How does a binder grip a helix whose face alternates between small alanines, aromatic rings and charged arginines? It must match side chains of very different size and polarity while also fitting against the neighbouring strands and loops. That is the problem posed by this site on a DOMON-like domain-containing protein from Brevundimonas, approached here with a 78-residue helical minibinder. All structures and outcomes below are computed, not measured.

Target sequence: MILNAALSAFGASGFHNSEAITVEFDIEGRSWIHVSFRLSGFGGQVVLPEWLDSIAATHARRSADYAAAFVANRNGKKANPLTASDPDLGRADGLWRTTCFEVFAQLRDGSYAEFNISPSGQWAAYHFSSYREGGGNLDGHVQVIRSEQAGGAFELDAILHWPEWPHIDRIALSAVIEASDGSLSYWALAHPSDKPDFHHPDSFVLELS

Starting binder: SKEKSRILAKIDSLAYFIYELEEKILEDDDDEDKEEDEKKIKKAVKKIFKLIELLKDVDDGEIKKNLKKIKKNLKEVF

Computed backbone of the complex, before any changes:
Amino acid sequence: MILNAALSAFGASGFHNSEAITVEFDIEGRSWIHVSFRLSGFGGQVVLPEWLDSIAATHARRSADYAAAFVANRNGKKANPLTASDPDLGRADGLWRTTCFEVFAQLRDGSYAEFNISPSGQWAAYHFSSYREGGGNLDGHVQVIRSEQAGGAFELDAILHWPEWPHIDRIALSAVIEASDGSLSYWALAHPSDKPDFHHPDSFVLELS
Amino acid sequence: SKEKSRILAKIDSLAYFIYELEEKILEDDDDEDKEEDEKKIKKAVKKIFKLIELLKDVDDGEIKKNLKKIKKNLKEVF
């Protein structure tokens, strides 16, 4: 199932109509999803954290483990590449202090996950039992597979791994955008409060049924 | 470089994709779905080889070692 959405800036009455953040979701009842964020119309006035070279070795190592597991499975020998890789490499807290893209996924019991994705290739994933209760690390991970500026737009593609994706009820989407002057703007599908609050229960407006 | 790191991320995603598709093929009892999934695997493996070629000048020994492992394992797919 492919979903498309557009984010709105908090307090948008003063914002220029040229600025747009759009999101495409690909979710197919698997333990992972593909998400694409596209930033356009900002005139290049956005701080985009630089890609960190330190995660390159992780990608190479995991790729080799997946390729080996693929061959092993093809030859009738079960292999689990996830036990051979460090799934937490690239994980970092505080990514929302600058430009950061966020996916929230809510289960039917009201618990939810928060995924934070940086243009740097760093990411975080947290679990909450209810509105802002918890916030410990989620047993999941993120692969940022594209982080590029081209043609006046910025595009970020990521694979979000979490076994609970088939059971997700609702989605919230948001972004923090740092302008080149250091100011932050807060973008979301919905702004149900008089202040930016991406965790607000009424912000989970995207239904998966 | 940062561009090389992004290419490695793409390879990682494609390697994960072929691993997942092979697990699906092993569980699936529909021969037509298996044939389509095998075509997707071959296409993804060709992409992996093209991306590895873009990394031929990488000087990190650990990265070189892992890229060689990928090529060795996937050599016989097509």

Each variant is built on, and compared with, the baseline, meaning the best design so far. Edits always refer to the binder.

## Variant 1: S13A

S13, in binder helix 1, only grazes target Q143, I145 and I159. Alanine is predicted to be beneficial and enters the baseline. A13 rests against target Q143; shedding a hydroxyl may suit this partly nonpolar patch.

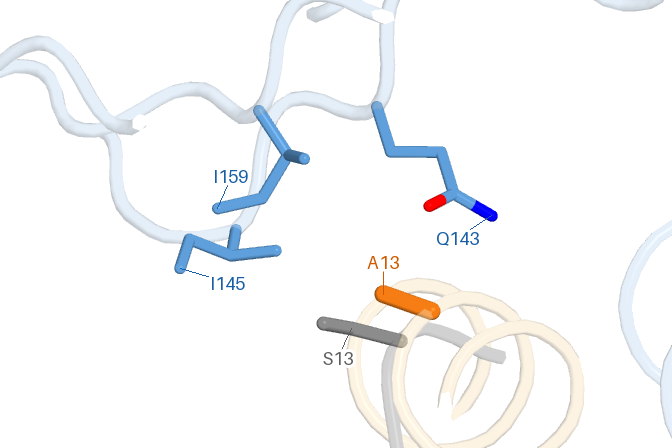
S13A beside target Q143, I145 and I159, with the old side chain gray, the new one orange and target residues blue. Each close-up shows one of several predicted models, with close polar atoms joined by dashes; the text follows the consensus of the predictions, so the two can differ.

## Variant 2: I70T

In helix 3, I70 lies against target S63, A64 and A67. Threonine comes out ahead in the prediction and is kept. It still touches target A67 and adds a hydrogen bond to the backbone of A64. That bond plausibly helps, since an alanine offers polar partners only through its backbone.

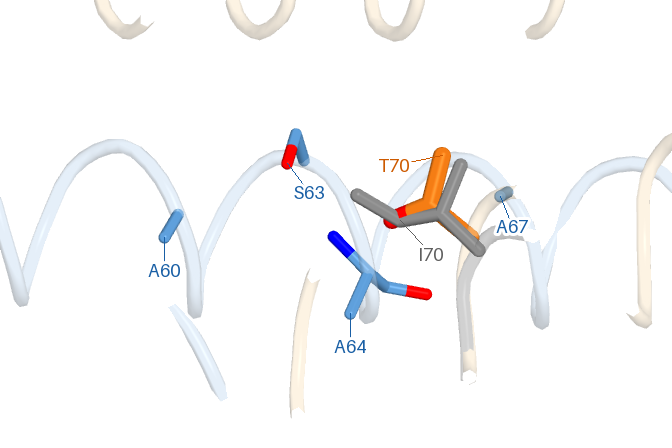
I70T with target A60, S63, A64 and A67.

## Variant 3: Y16Q

The ring of Y16, in helix 1, meets target Y66, H141 and H161. The predicted effect of glutamine is strongly negative, so tyrosine stays. Q16 hydrogen-bonds to target Y66, H141 and Q143, but these bonds apparently cannot replace a broad aromatic surface.

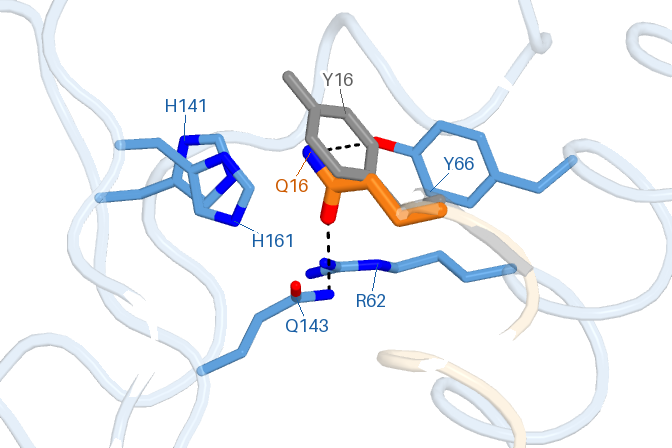
Y16Q among target Y66, H141, Q143 and H161.

## Variant 4: S5A/A15K/L21Y

Along helix 1, S5 hydrogen-bonds to target W51 and touches D53, A15 meets target S63 and Y66, and L21 brushes target R30. The combination is predicted to be neutral and is set aside. A5 contacts target W51 without the hydrogen bond, K15 reaches target Y66 and L82 and bonds to Q143, and Y21 finds no lasting partner. Gains and losses may cancel.

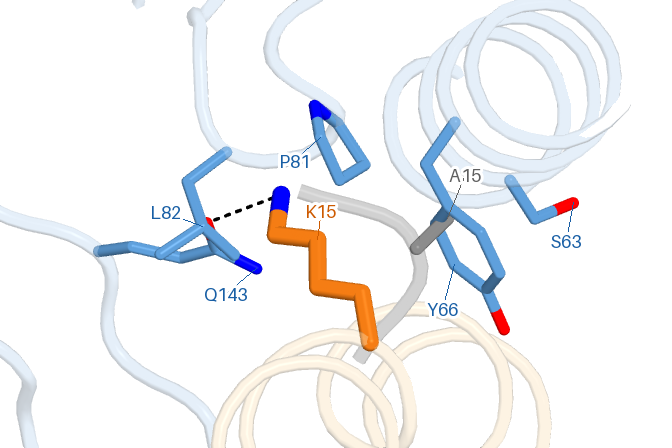
A15K with target S63, Y66, L82 and Q143.

## Variant 5: Y16M

Methionine now replaces the binder tyrosine that faces target Y66, H141 and H161. This variant underperforms in silico and is dropped. M16 retains the same partners and costs less than glutamine, suggesting that nonpolar bulk helps here and a rigid ring helps more.

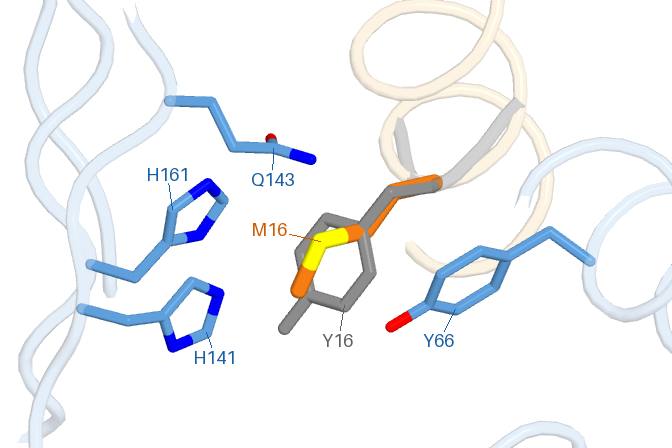
Y16M beside target Y66, H141, Q143 and H161.

## Variant 6: N66L/N73P/L74M

In binder helix 3, N66 contacts target A60, R61 and A64, N73 contacts target A67 and V71, and L74 contacts target A67 and F70. The variant is a far poorer predicted binder and is discarded. It cannot be placed reliably on the target. Proline may disrupt the helix, although no edit is tested alone.

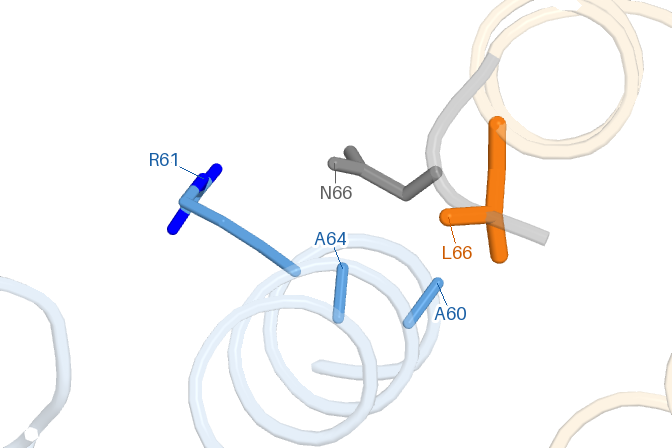
N66L near target A60, R61 and A64, with the variant superimposed on the baseline's pose.

## Variant 7: E22Q

E22, in helix 1, leans on target F70 and forms a salt bridge with target R74. Glutamine comes out behind in the prediction, leaving the baseline unchanged. Q22 hydrogen-bonds to that arginine and touches target F70 and N73, but the lost charge attraction probably costs more than these contacts return.

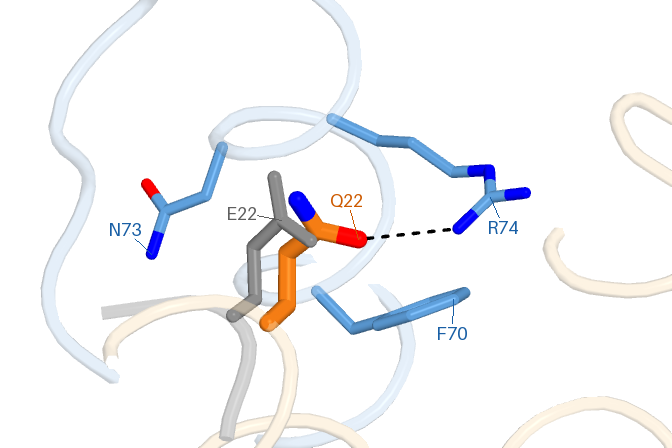
E22Q with target F70, N73 and R74.

## Variant 8: K10F

K10, in helix 1, makes only glancing contact with target I145. Phenylalanine is predicted to be strongly deleterious, and lysine remains. The ring does settle against that isoleucine, so the contacts leave the penalty unexplained.

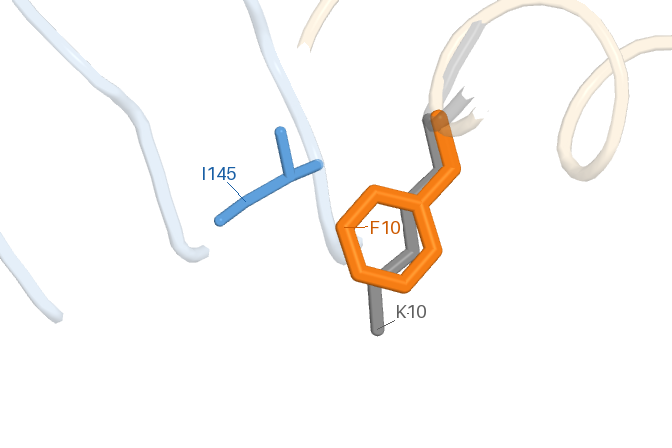
K10F next to target I145.

## Variant 9: S5N/D12F/E22Q

In helix 1, S5 hydrogen-bonds to target W51, D12 bonds to target H59 and pairs with the charge of R62, and E22 pairs with target R74. Together the edits outperform the baseline in silico, and all three are carried forward.

N5 now hydrogen-bonds to target D53 and touches A56. F12 spreads across target H59, R62, Y66 and I145, while Q22 bonds to target R74 and the backbone of F70. A ring can lie against both aromatic neighbours and an arginine's flank, making F12 a plausible source of the gain, especially as E22Q alone is unfavourable. Its contribution cannot, however, be separated from the others.

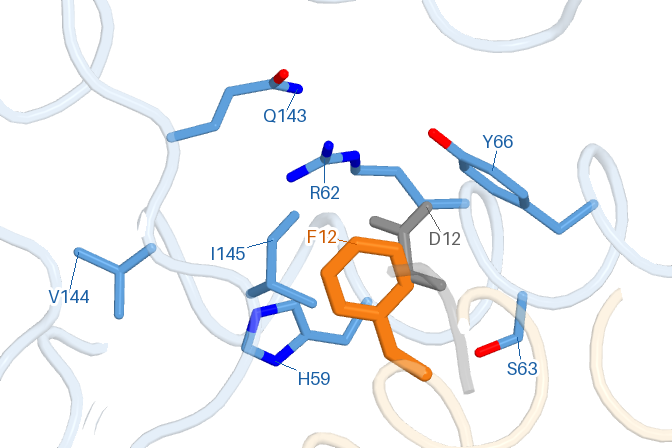
D12F among target H59, R62, S63, Y66 and I145.

## Variant 10: K69E

K69, in helix 3, scarcely reaches target A64. Reversing its charge has a neutral predicted effect and is not adopted. Glutamate is equally peripheral, which probably explains the indifference.

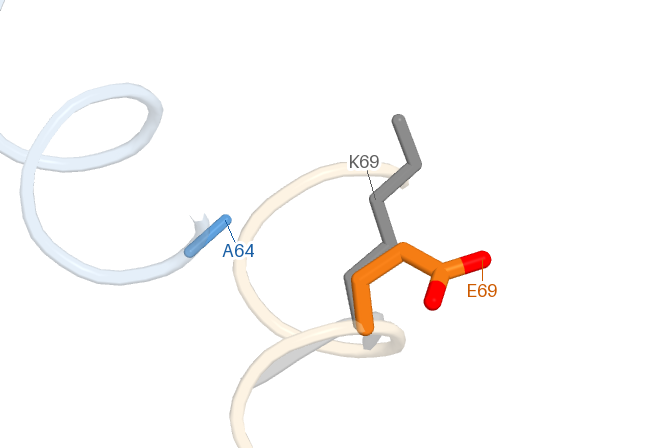
K69E near target A64.

## Variant 11: A9E

The methyl group of A9, in helix 1, sits against target W51. Glutamate gives a poorer predicted binder and is rejected. It hydrogen-bonds to target W51 and the backbone of S147, but approaches negatively charged E148, and binder R6 loses its salt bridge to target E50. Added bulk and repulsion may both contribute.

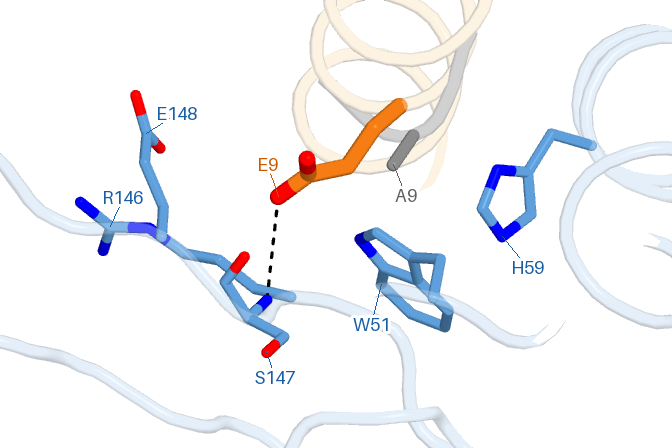
A9E with target W51, H59, S147 and E148.

## Variant 12: A9L

Leucine takes the place of the same alanine beside target W51. It comes out far behind in the prediction, so alanine stays. L9 touches target W51, H59, I145 and R146, yet binder R6 again loses its salt bridge, and binder A13 parts from target R146. Since an uncharged residue also suffers, crowding is a likely common cause.

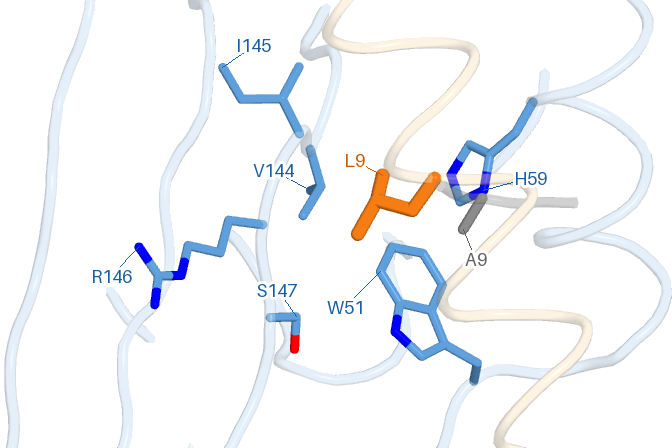
A9L among target W51, H59, I145 and R146.

## Variant 13: N66W

Binder N66, in helix 3, lies over target A60, R61 and A64. Tryptophan comes out level in the prediction and is not retained. It meets the same partners, suggesting room for bulk but little reward for it.

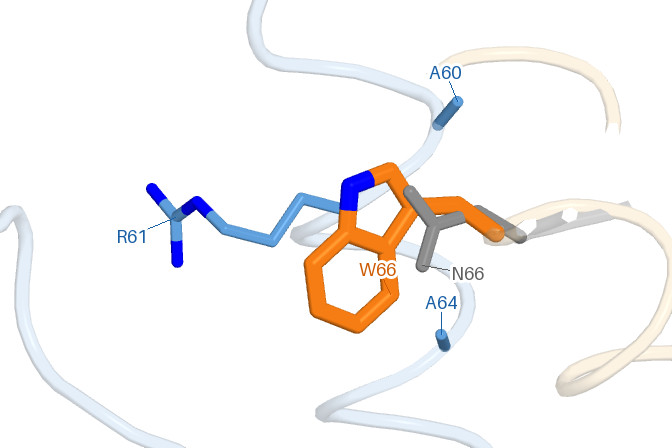
N66W beside target A60, R61 and A64.

## Variant 14: E38Q

From helix 2, E38 forms a salt bridge with target R74. Removing its charge is predicted to be neutral, and the baseline stands. Q38 hardly contacts the arginine, so this bridge seems dispensable, though a new one between binder K10 and target E148 could compensate.

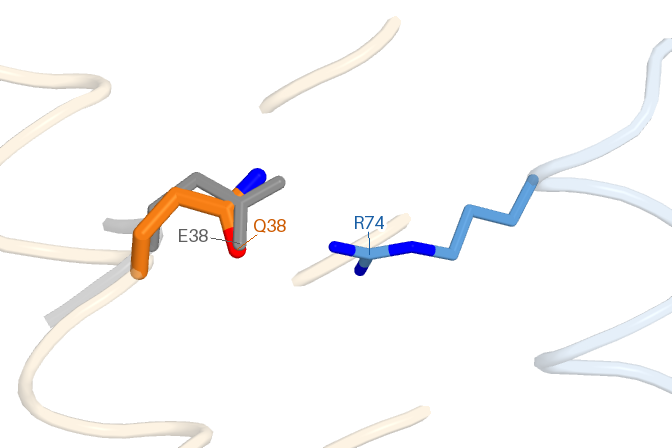
E38Q with target R74.

## Variant 15: N73L

Binder N73, in helix 3, rests on target A67, A68 and V71. Leucine performs about the same in silico and is left out. It keeps the alanine contacts but not the valine, and extra hydrophobicity appears to buy nothing here.

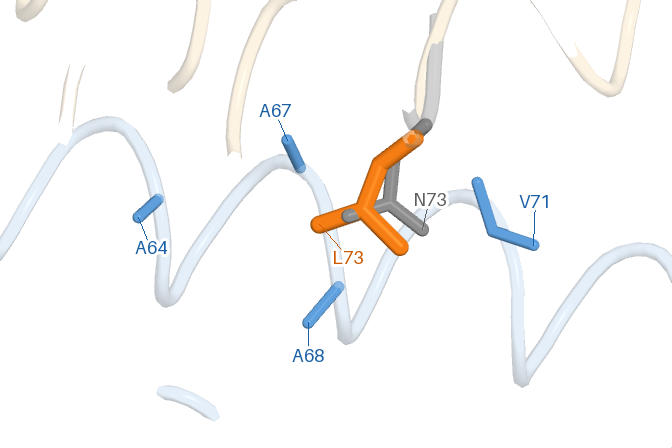
N73L near target A64, A67, A68 and V71.

## Variant 16: A9G

Glycine removes the methyl group that binder A9 presents to target W51. The predicted effect is neutral, and alanine is kept. G9 only skims target W51 and H59, supporting the inference that staying small matters more here than making contact.

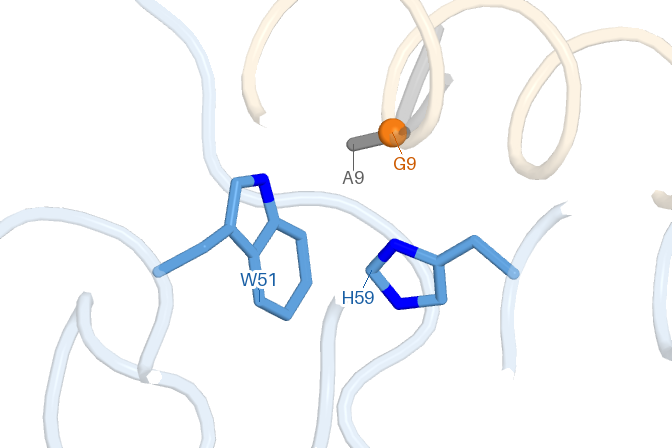
A9G beside target W51 and H59.

## Variant 17: N5V/F12I/I63F

In helix 1, N5 bonds to target D53 and F12 covers target H59, R62, Y66 and I145; in helix 3, I63 touches target A60. The variant underperforms severely in silico and is discarded. No dependable binding arrangement emerges. Valine and isoleucine branch near the backbone and may fit helix 1 poorly, but the lost ring, lost hydrogen bond or larger F63 could equally be responsible.

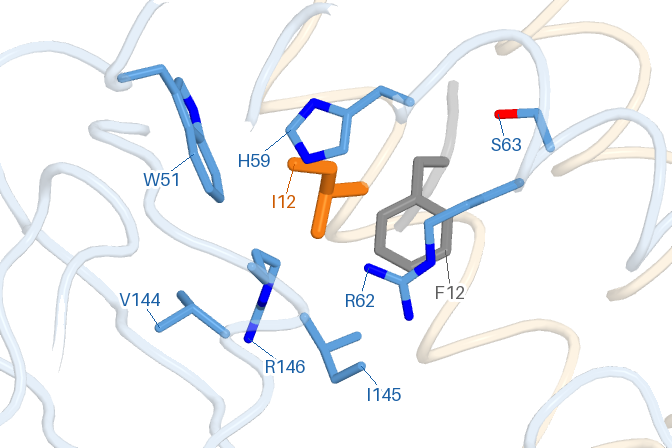
F12I near target H59, R62, S63 and I145, with the variant superimposed on the baseline's pose.

## Variant 18: A15W

A15, in helix 1, sits against target S63. Tryptophan is predicted to be highly deleterious and is not kept. It hydrogen-bonds to target S63 and contacts Y66, A67 and F70, while binder N5 loses its hold on target D53 and A56. The rigid ring may shift the helix, whereas the flexible lysine tolerated in variant 4 could bend aside.

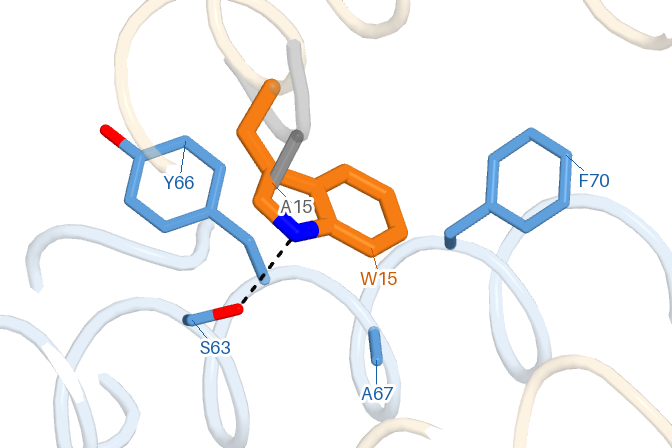
A15W with target S63, Y66, A67 and F70, with the old binder superimposed on the new pose.

## The final design and its lessons

The best design is variant 9, which carries S5N/D12F/S13A/E22Q/I70T relative to the start. It is a far better predicted binder than the starting design, with a confidently modelled interface.

Final binder: SKEKNRILAKIFALAYFIYELQEKILEDDDDEDKEEDEKKIKKAVKKIFKLIELLKDVDDGEIKKNLKKTKKNLKEVF

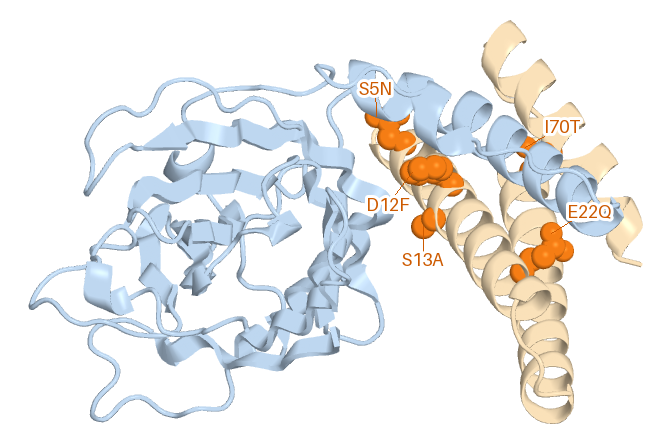
The final complex, with the target pale blue, the binder pale orange and side chains that differ from the start as orange spheres.

The predictions favor aromatic binder residues at positions 12 and 16, against target Y66 and I145, with the direct evidence strongest for Y16. They also favor small residues at binder positions 9 and 13, and a threonine at 70 that can bond to the target backbone. The amides of binder N5 and Q22 reach target D53 and R74, though their benefit is seen only together with F12. Binder I18, I41, L74 and V77 surround target F70 with nonpolar side chains, but none is tested individually.

The predictions argue against enlarging binder position 9, placing large rings at 10 or 15, removing the ring at 16 and, more tentatively, putting proline in helix 3. Edits at binder positions 38, 66, 69 and 73 change little when made singly. In these models, the target rewards rings where it has a surface to receive them and small side chains where the binder helix passes close.